User: The target is a DUF768 domain-containing protein from an unclassified Bosea, possibly just one domain of it: MSERGVAFVERWIAENISSEDFLEQGVDARFDIFTRSALAAARQSGIPEGEILEEFPDLSSRMAEAVQGAADNELRRQVENDD

The starting binder is a nanobody: QVQLVESGGGLVQPGGSLRLSCVASGFTSSNYMMNWFRQAPGKEREFVAGVFVGEDYYYYADSVKGRFTVSRDDAKNTVYLQMNSLKPEDTGVYYCKRHDFDTAESLWGQGTQVTVSS

A model of the two together, with the target as the first chain:
Amino acid sequence: MSERGVAFVERWIAENISSEDFLEQGVDARFDIFTRSALAAARQSGIPEGEILEEFPDLSSRMAEAVQGAADNELRRQVENDD
Amino acid sequence: QVQLVESGGGLVQPGGSLRLSCVASGFTSSNYMMNWFRQAPGKEREFVAGVFVGEDYYYYADSVKGRFTVSRDDAKNTVYLQMNSLKPEDTGVYYCKRHDFDTAESLWGQGTQVTVSS
């Protein structure tokens, strides 16, 4: 288990994926692009790609979840602020 | 100094065309996305179209697919939104947003008004 690999990916997601990047329809090559960008950033920080992929065998699916989660959180926040 | 400046908005009749420009200055990265958003009065801002510049990959909301086209001129650091077959429901303030994957920074332009009306 790579605690630094998990921490890096989750931080990268928090910094680079936001609710306005949300797309609902179709196969979205953006998730593959997010995967490649995150792995490149990890490599520049000294974390080998294999270490991350051990923890995230399907990193693009994690990216898709992150986009959907950001959209869901934003909707919930907007409902709460409309009080 | 980093800046995004939209231009090209205006008043146009239904069925007409406009081309919006988003000029970026002060940026050094080639790994970014440039997205167009719009906001009509009384509505939330919505995604319209965009491009991952480093991957040359373009994407569109269903409501504009086939009518709007994103393009770019890298020598001028400009991304365009060509809007054809305009409808009254396309009325709103159009914003460009740039997200840089090397710095994790986002920047919004100030917007340009598009009005589609008889």
């Amino acid at each position: 288990m790579s605690e630094r690999g998990v921490a890096f990916v989750e931080r990268w997601i928090a910094e680079n994926i936001s609710s306005e990047d949300f797309l609902e329809q179709g196969v979205d090559a953006r998730f593959d692009i997010f995967t490649r960008s995150a792995l490149a950033a990890a490599r520049q920080s000294g974390i080998p790609e294999g270490e991350i992929l051990e923890e995230f065998p399907d990193l693009s699916s994690r990216m898709a979840e992150a986009v959907q989660g950001a959209a869901d959180n934003e909707l919930r926040r907007q409902v709460e602020n409309d009080d | 100094q980093v800046q995004l400046v939209e231009s090209g908005g205006g008043l146009v009749q239904p069925g007409g065309s406009l081309r919006l420009s988003c000029v970026a200055s002060g940026f050094t990265s080639s790994n970014y996305m440039m997205n167009w958003f719009r906001q009509a009065p009384g509505k939330e801002r919505e995604f319209v179209a965009g491009v991952f510049v480093g991957e040359d990959y373009y994407y569109y909301a269903d409501s504009v697919k086939g009518r709007f086209t994103v393009s770019r001129d890298d020598a001028k650091n400009t991304v365009y939104l060509q809007m054809n077959s305009l409808k009254p429901e396309d009325t709103g303030v159009y914003y460009c947003k740039r997200h840089d994957f090397d710095t994790a920074e986002s920047l919004w332009g100030q917007g340009t008004q598009v009005t589609v009306s008889s």

Where does it sit?

Advisor: On a site running from the target's Trp12 to Gln44, with helical stretches on either side of a loop at Glu24 to Ala29. Numbering is sequential along each chain, not an antibody scheme. All structures and binding effects here are a model's predictions, presumably reasonable but never measured.

User: What does A104P in the nanobody do to the strength of the complex?

Advisor: It is predicted to weaken it. Ala104, in CDR3, rests against the target's Glu15. With proline the model cannot place the binder reliably, perhaps because the ring constrains the loop's backbone.

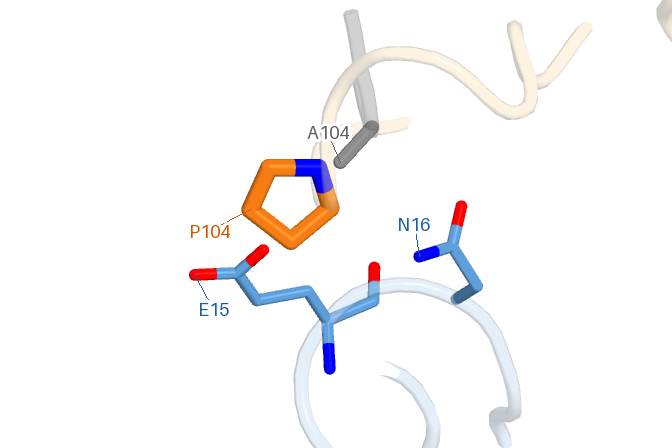
A104P overlaid on the earlier pose near target Glu15 and Asn16, with the old side chain gray, the new one orange and target residues blue. In every panel, a dashed line is a polar contact in that particular model; the description keeps to bonds found in a majority of the models.

User: Would ordering F52W, Y59A and F101M together give me a better binder?

Advisor: No, a worse one is predicted. In CDR2, Phe52 lies against the target's Arg30, Ile33 and Phe34, and Tyr59 against its Leu23 and Arg30. Phe101, in CDR3, meets target Trp12, Asn16 and Phe34. Changing all these aromatics leaves the pose uncertain, and no single replacement can be blamed.

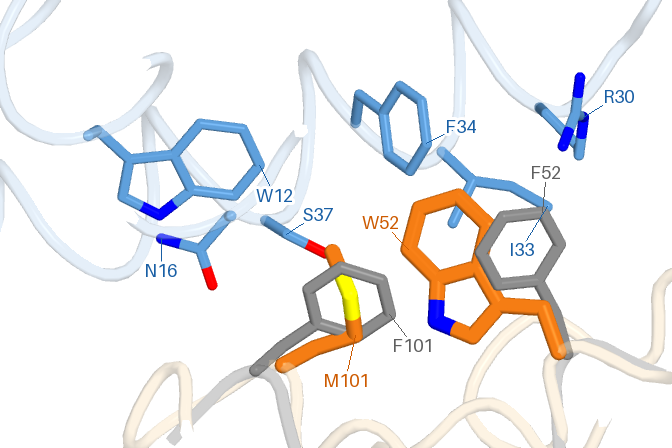
F52W and F101M overlaid on the earlier pose near target Trp12, Arg30, Ile33 and Phe34.

User: Does the design with K97R, H99L and F101I gain or lose affinity?

Advisor: It loses predicted affinity. In CDR3, Lys97 forms a salt bridge with the target's Glu20, and His99 hydrogen-bonds to its Asn16. Leucine cannot make that bond, and isoleucine lacks Phe101's flat ring, but with no dependable pose the effects cannot be separated.

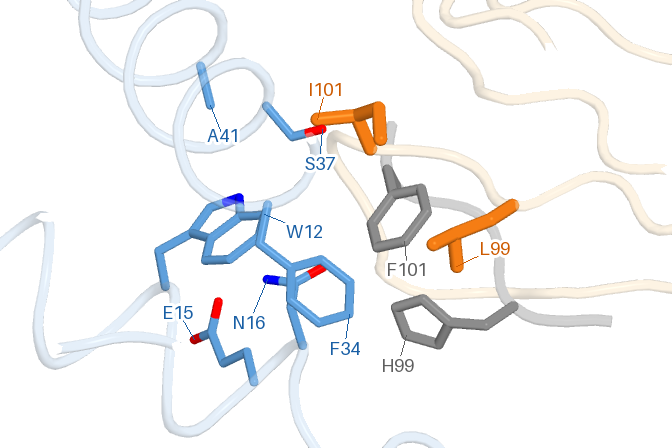
F101I and H99L near target Trp12, Asn16 and Phe34.

User: So if I introduce A104R, does binding go down?

Advisor: Yes, it is expected to drop. Arginine might seem a natural partner for the target's Glu15, but no convincing pose emerges. Since proline also does worse, this spot may suit a small, undemanding residue.

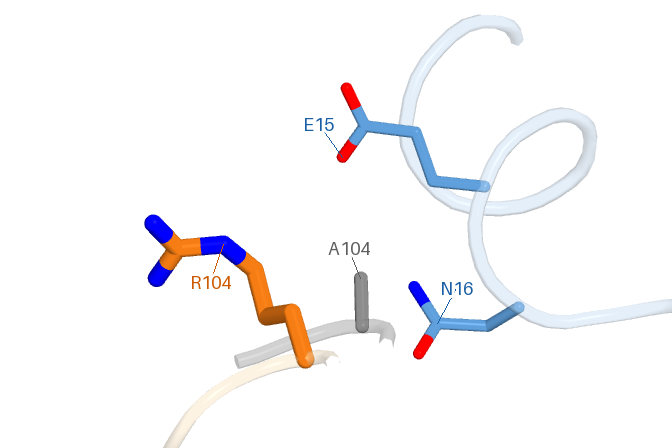
A104R overlaid on the earlier pose near target Glu15 and Asn16.

User: What does F101S do to the complex?

Advisor: It weakens it in the model, leaving the binder's placement unclear. Serine is probably too small and polar to replace a ring nestled against the target's Trp12 and Phe34.

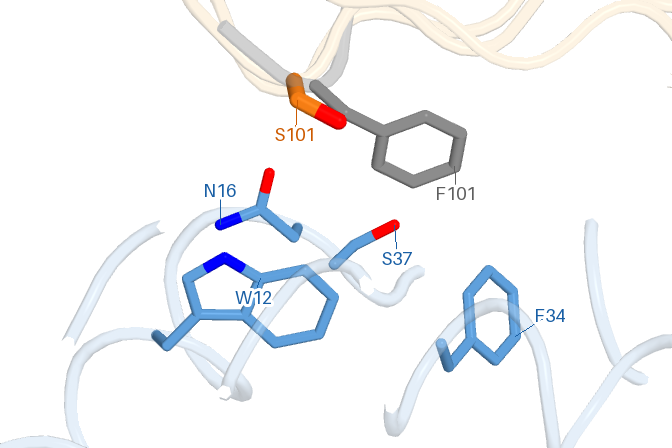
F101S near target Trp12, Asn16, Phe34 and Ser37.

User: Would N35A, E55Y and K97A make a better binder?

Advisor: No, the prediction is a worse one. Asn35, in CDR1, only grazes the target's Asp21, but Glu55, in CDR2, touches its Ile33 and pairs with its Arg36, while Lys97 pairs with its Glu20. Removing those charges may explain why no reliable pose remains, though none is tested alone.

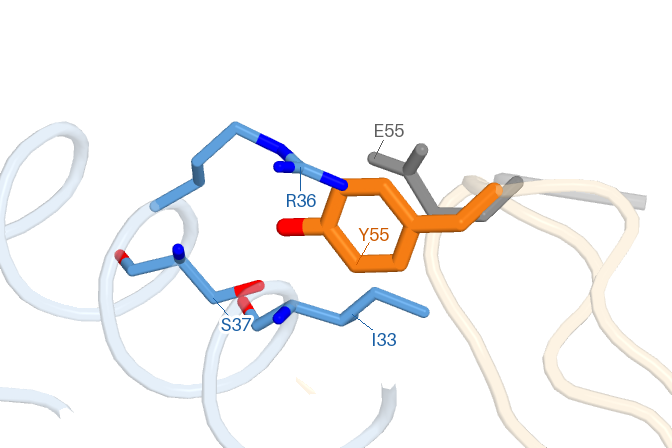
E55Y overlaid on the earlier pose near target Ile33, Arg36 and Ser37.

User: Does M33K gain or lose affinity?

Advisor: It gains predicted affinity. Met33, in CDR1, merely leans on the target's Asp21, whereas lysine forms a salt bridge with it. A positive charge seems to suit this acidic stretch. This becomes the working design.

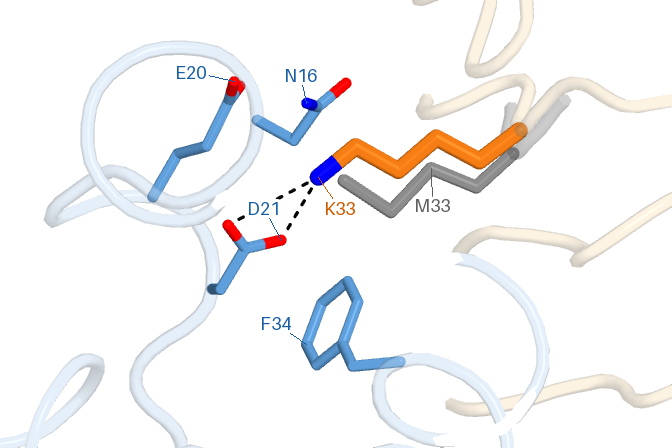
M33K near target Asn16, Glu20, Asp21 and Phe34.

User: If I add H99K, does binding go down?

Advisor: No, predicted binding rises sharply. Lysine keeps histidine's contact with the target's Asn16, but its hydrogen bond goes to the backbone of target Glu15. Its longer, flexible reach may let the binder settle better, since Asn31 in CDR1 now also touches target Ser37 and hydrogen-bonds to its backbone. The working design now carries M33K and H99K.

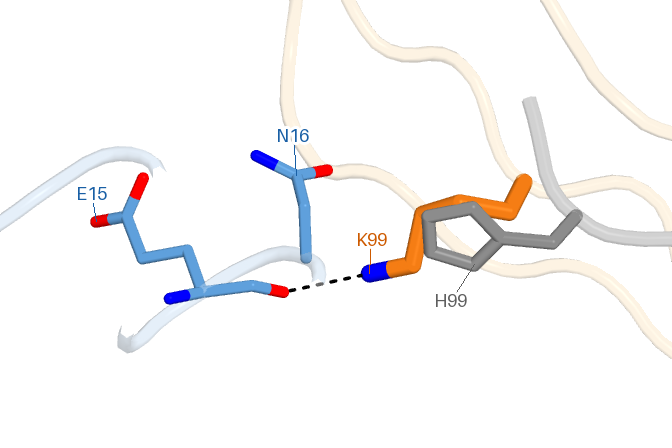
H99K near target Glu15 and Asn16.

User: What does F52W do on its own?

Advisor: It greatly weakens the modelled complex. Tryptophan keeps the target's Ile33 and Phe34 but loses Arg30. Asn31 also lets go of target Ser37, and Lys33 loses a salt bridge it makes with target Glu20 in the working design. The larger ring probably nudges the binder out of position.

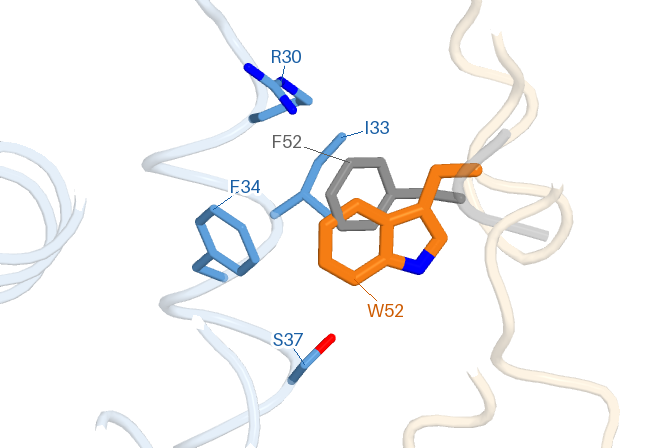
F52W near target Arg30, Ile33, Phe34 and Ser37.

User: Would ordering K33R, Y57T and D100G give me a better binder?

Advisor: No, a far worse one is expected, with no trustworthy pose. Lys33 bridges the target's Glu20 and Asp21, Tyr57 in CDR2 covers its Ala29, Arg30 and Ile33, and Asp100 in CDR3 just brushes its Asn16. Arginine changes the charge's geometry, threonine removes a ring and glycine loosens the loop. Any could contribute.

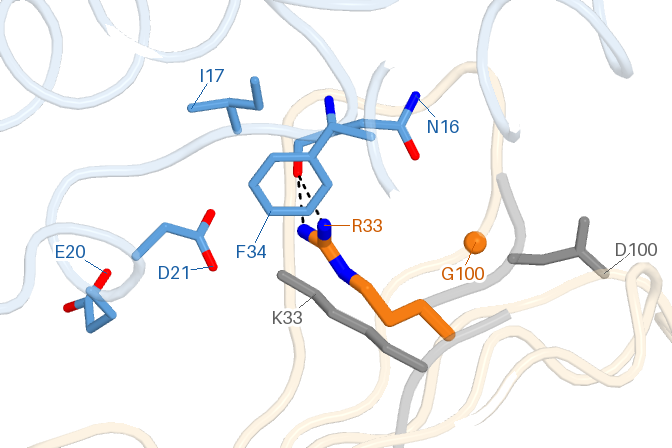
K33R and D100G near target Asn16, Glu20 and Asp21.

User: Does Y57F gain or lose affinity?

Advisor: Neither; predicted affinity is about the same. Phenylalanine covers the same target residues, Ala29, Arg30 and Ile33, so the hydroxyl seems dispensable in this pose. The working design keeps tyrosine.

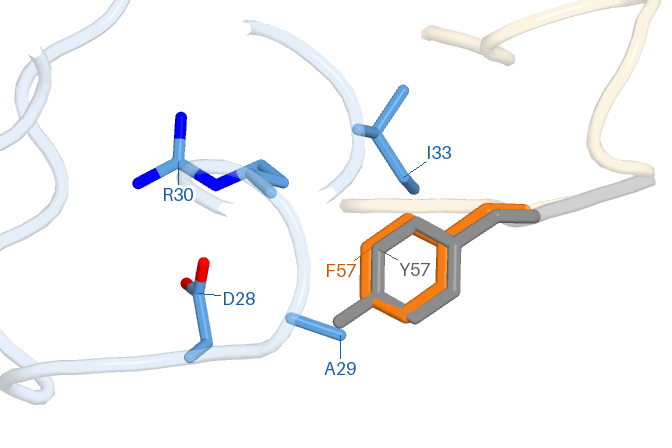
Y57F near target Ala29, Arg30 and Ile33.

User: If I introduce S30D, G54L and F101Y, does binding go down?

Advisor: No, it goes up greatly in the prediction. Position 30, in CDR1, has no lasting target contact before or after. Leu54, in CDR2, skims the target's Arg36, Ser37 and Ala40, where glycine made no steady contact. Tyr101 keeps phenylalanine's contacts with target Trp12, Asn16, Phe34 and Ser37, including a backbone hydrogen bond to Trp12.

The pose shifts, however. Lys33 trades target Glu20 for Glu24, though it also nears the like-charged Arg30. Framework Phe37 leaves target Glu20, and the binder's Glu44 escapes a possible repulsion from target Glu74. The local contacts do not reveal which replacement is responsible. All three enter the working design.

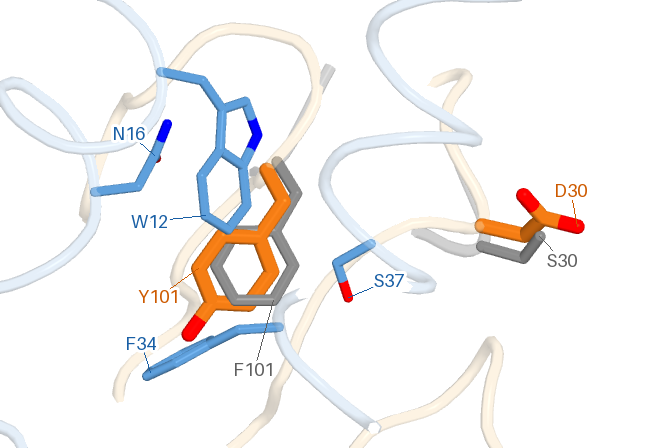
F101Y and S30D, with target Trp12, Asn16, Phe34 and Ser37.

User: What does Y57V do to the complex?

Advisor: It is predicted to weaken it. In the shifted pose, Tyr57 lies against the target's Val27 and Ile33 and hydrogen-bonds to the backbone of its Gly26 and Asp28. Valine keeps only Ile33, apparently too short to reach the loop. Framework Phe37 and Phe47 also lose target Leu23 and Gln25, respectively.

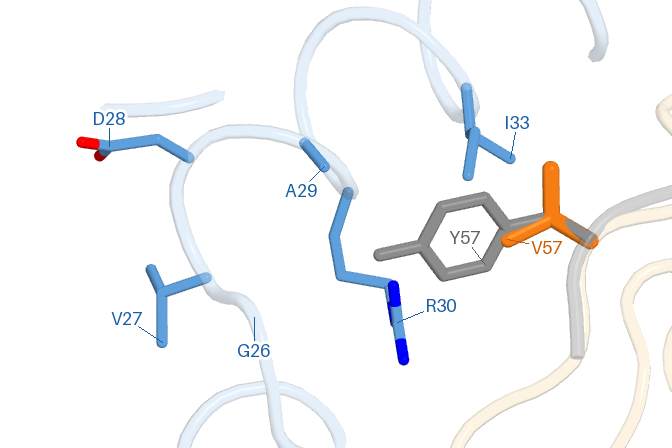
Y57V near target Gly26, Val27, Asp28 and Ile33.

User: Would K33F give me a better binder?

Advisor: No, a much worse one in the model, which finds no settled pose. Lys33 pairs with the target's Asp21 and Glu24, and phenylalanine can pair with neither. Those attractions seem to outweigh any repulsion from target Arg30.

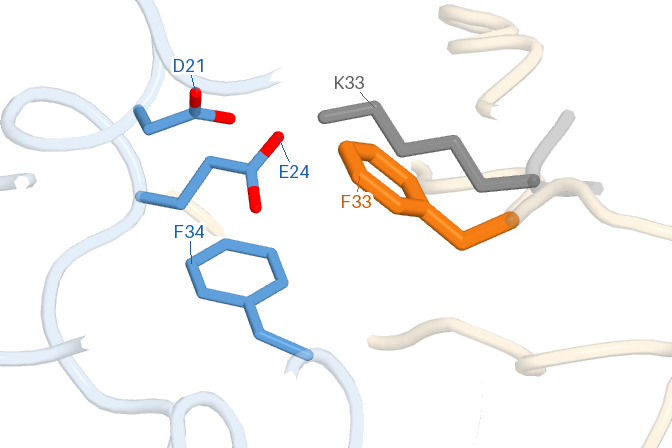
K33F near target Asp21, Glu24 and Phe34.

User: Does Y57S gain or lose affinity?

Advisor: It loses a great deal of predicted affinity. Serine has a hydroxyl but makes none of tyrosine's hydrogen bonds, and hardly reaches the target's Val27 and Ile33. Phe37 and Phe47 both lose target Leu23. Serine probably fares worse than valine because it offers less nonpolar surface.

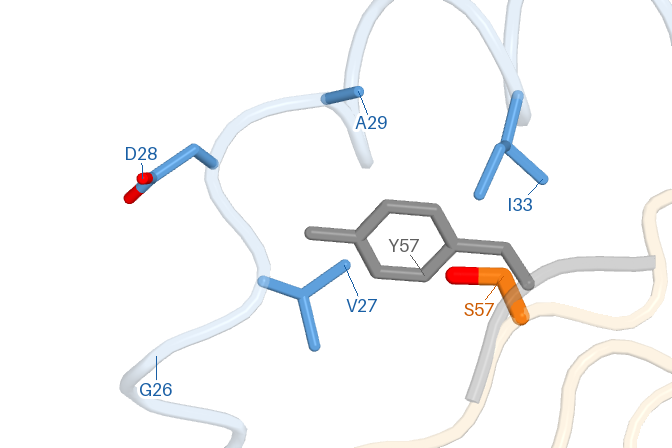
Y57S near target Gly26, Val27, Asp28 and Ile33.

User: If I introduce F52T, Y57W and D102G, does binding go down?

Advisor: Yes, it is expected to drop steeply, and the pose becomes uncertain. Phe52 and Tyr57 share the target's Val27 and Ile33, while Asp102, in CDR3, touches its Gln44. Shrinking one aromatic and enlarging the other may spoil their fit, but the glycine could matter too.

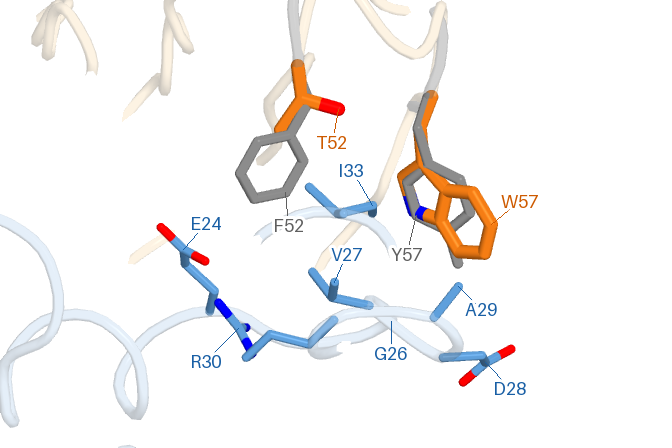
Y57W and F52T overlaid on the earlier pose near target Gly26, Val27, Asp28 and Ile33.

User: Which design is best overall?

Advisor: The one carrying S30D, M33K, G54L, H99K and F101Y, predicted to bind far better than the start, with a confidently modelled interface: QVQLVESGGGLVQPGGSLRLSCVASGFTSDNYKMNWFRQAPGKEREFVAGVFVLEDYYYYADSVKGRFTVSRDDAKNTVYLQMNSLKPEDTGVYYCKRKDYDTAESLWGQGTQVTVSS

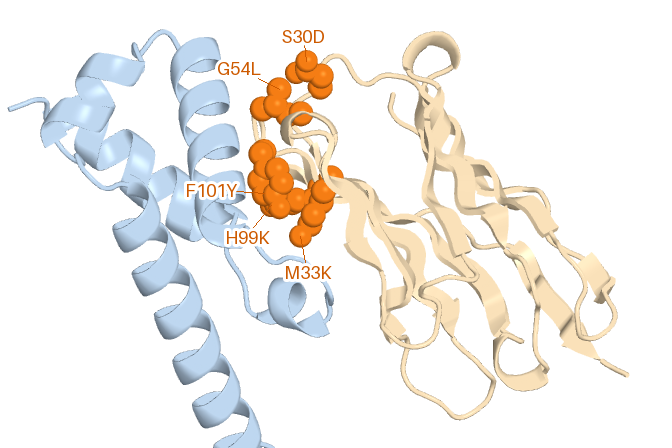
The whole final complex, with the target pale blue, the binder pale orange and side chains that differ from the start as orange spheres.

User: What does this target want from a binder?

Advisor: The predictions favor lysine at binder position 33, facing the target's Asp21 and Glu24, and at 99, reaching its Asn16 and the backbone of Glu15. Lys97 pairs with target Glu20, though it is never changed alone.

They also favor aromatics on the nonpolar patches: Phe52 and Tyr57 over target Val27 and Ile33, and tyrosine or phenylalanine at 101 against target Trp12 and Phe34. Phenylalanine serves at 57 before the pose shifts, but is untested afterwards, when tyrosine hydrogen-bonds to the target's loop. In support, the binder's Phe37, Phe47 and Tyr59 line the target from Leu23 to Val27, while its Asn31 and Glu55 hydrogen-bond to target Ser37.

The predictions argue against phenylalanine at 33, tryptophan at 52, small side chains at 57 or 101, and proline or arginine in place of Ala104.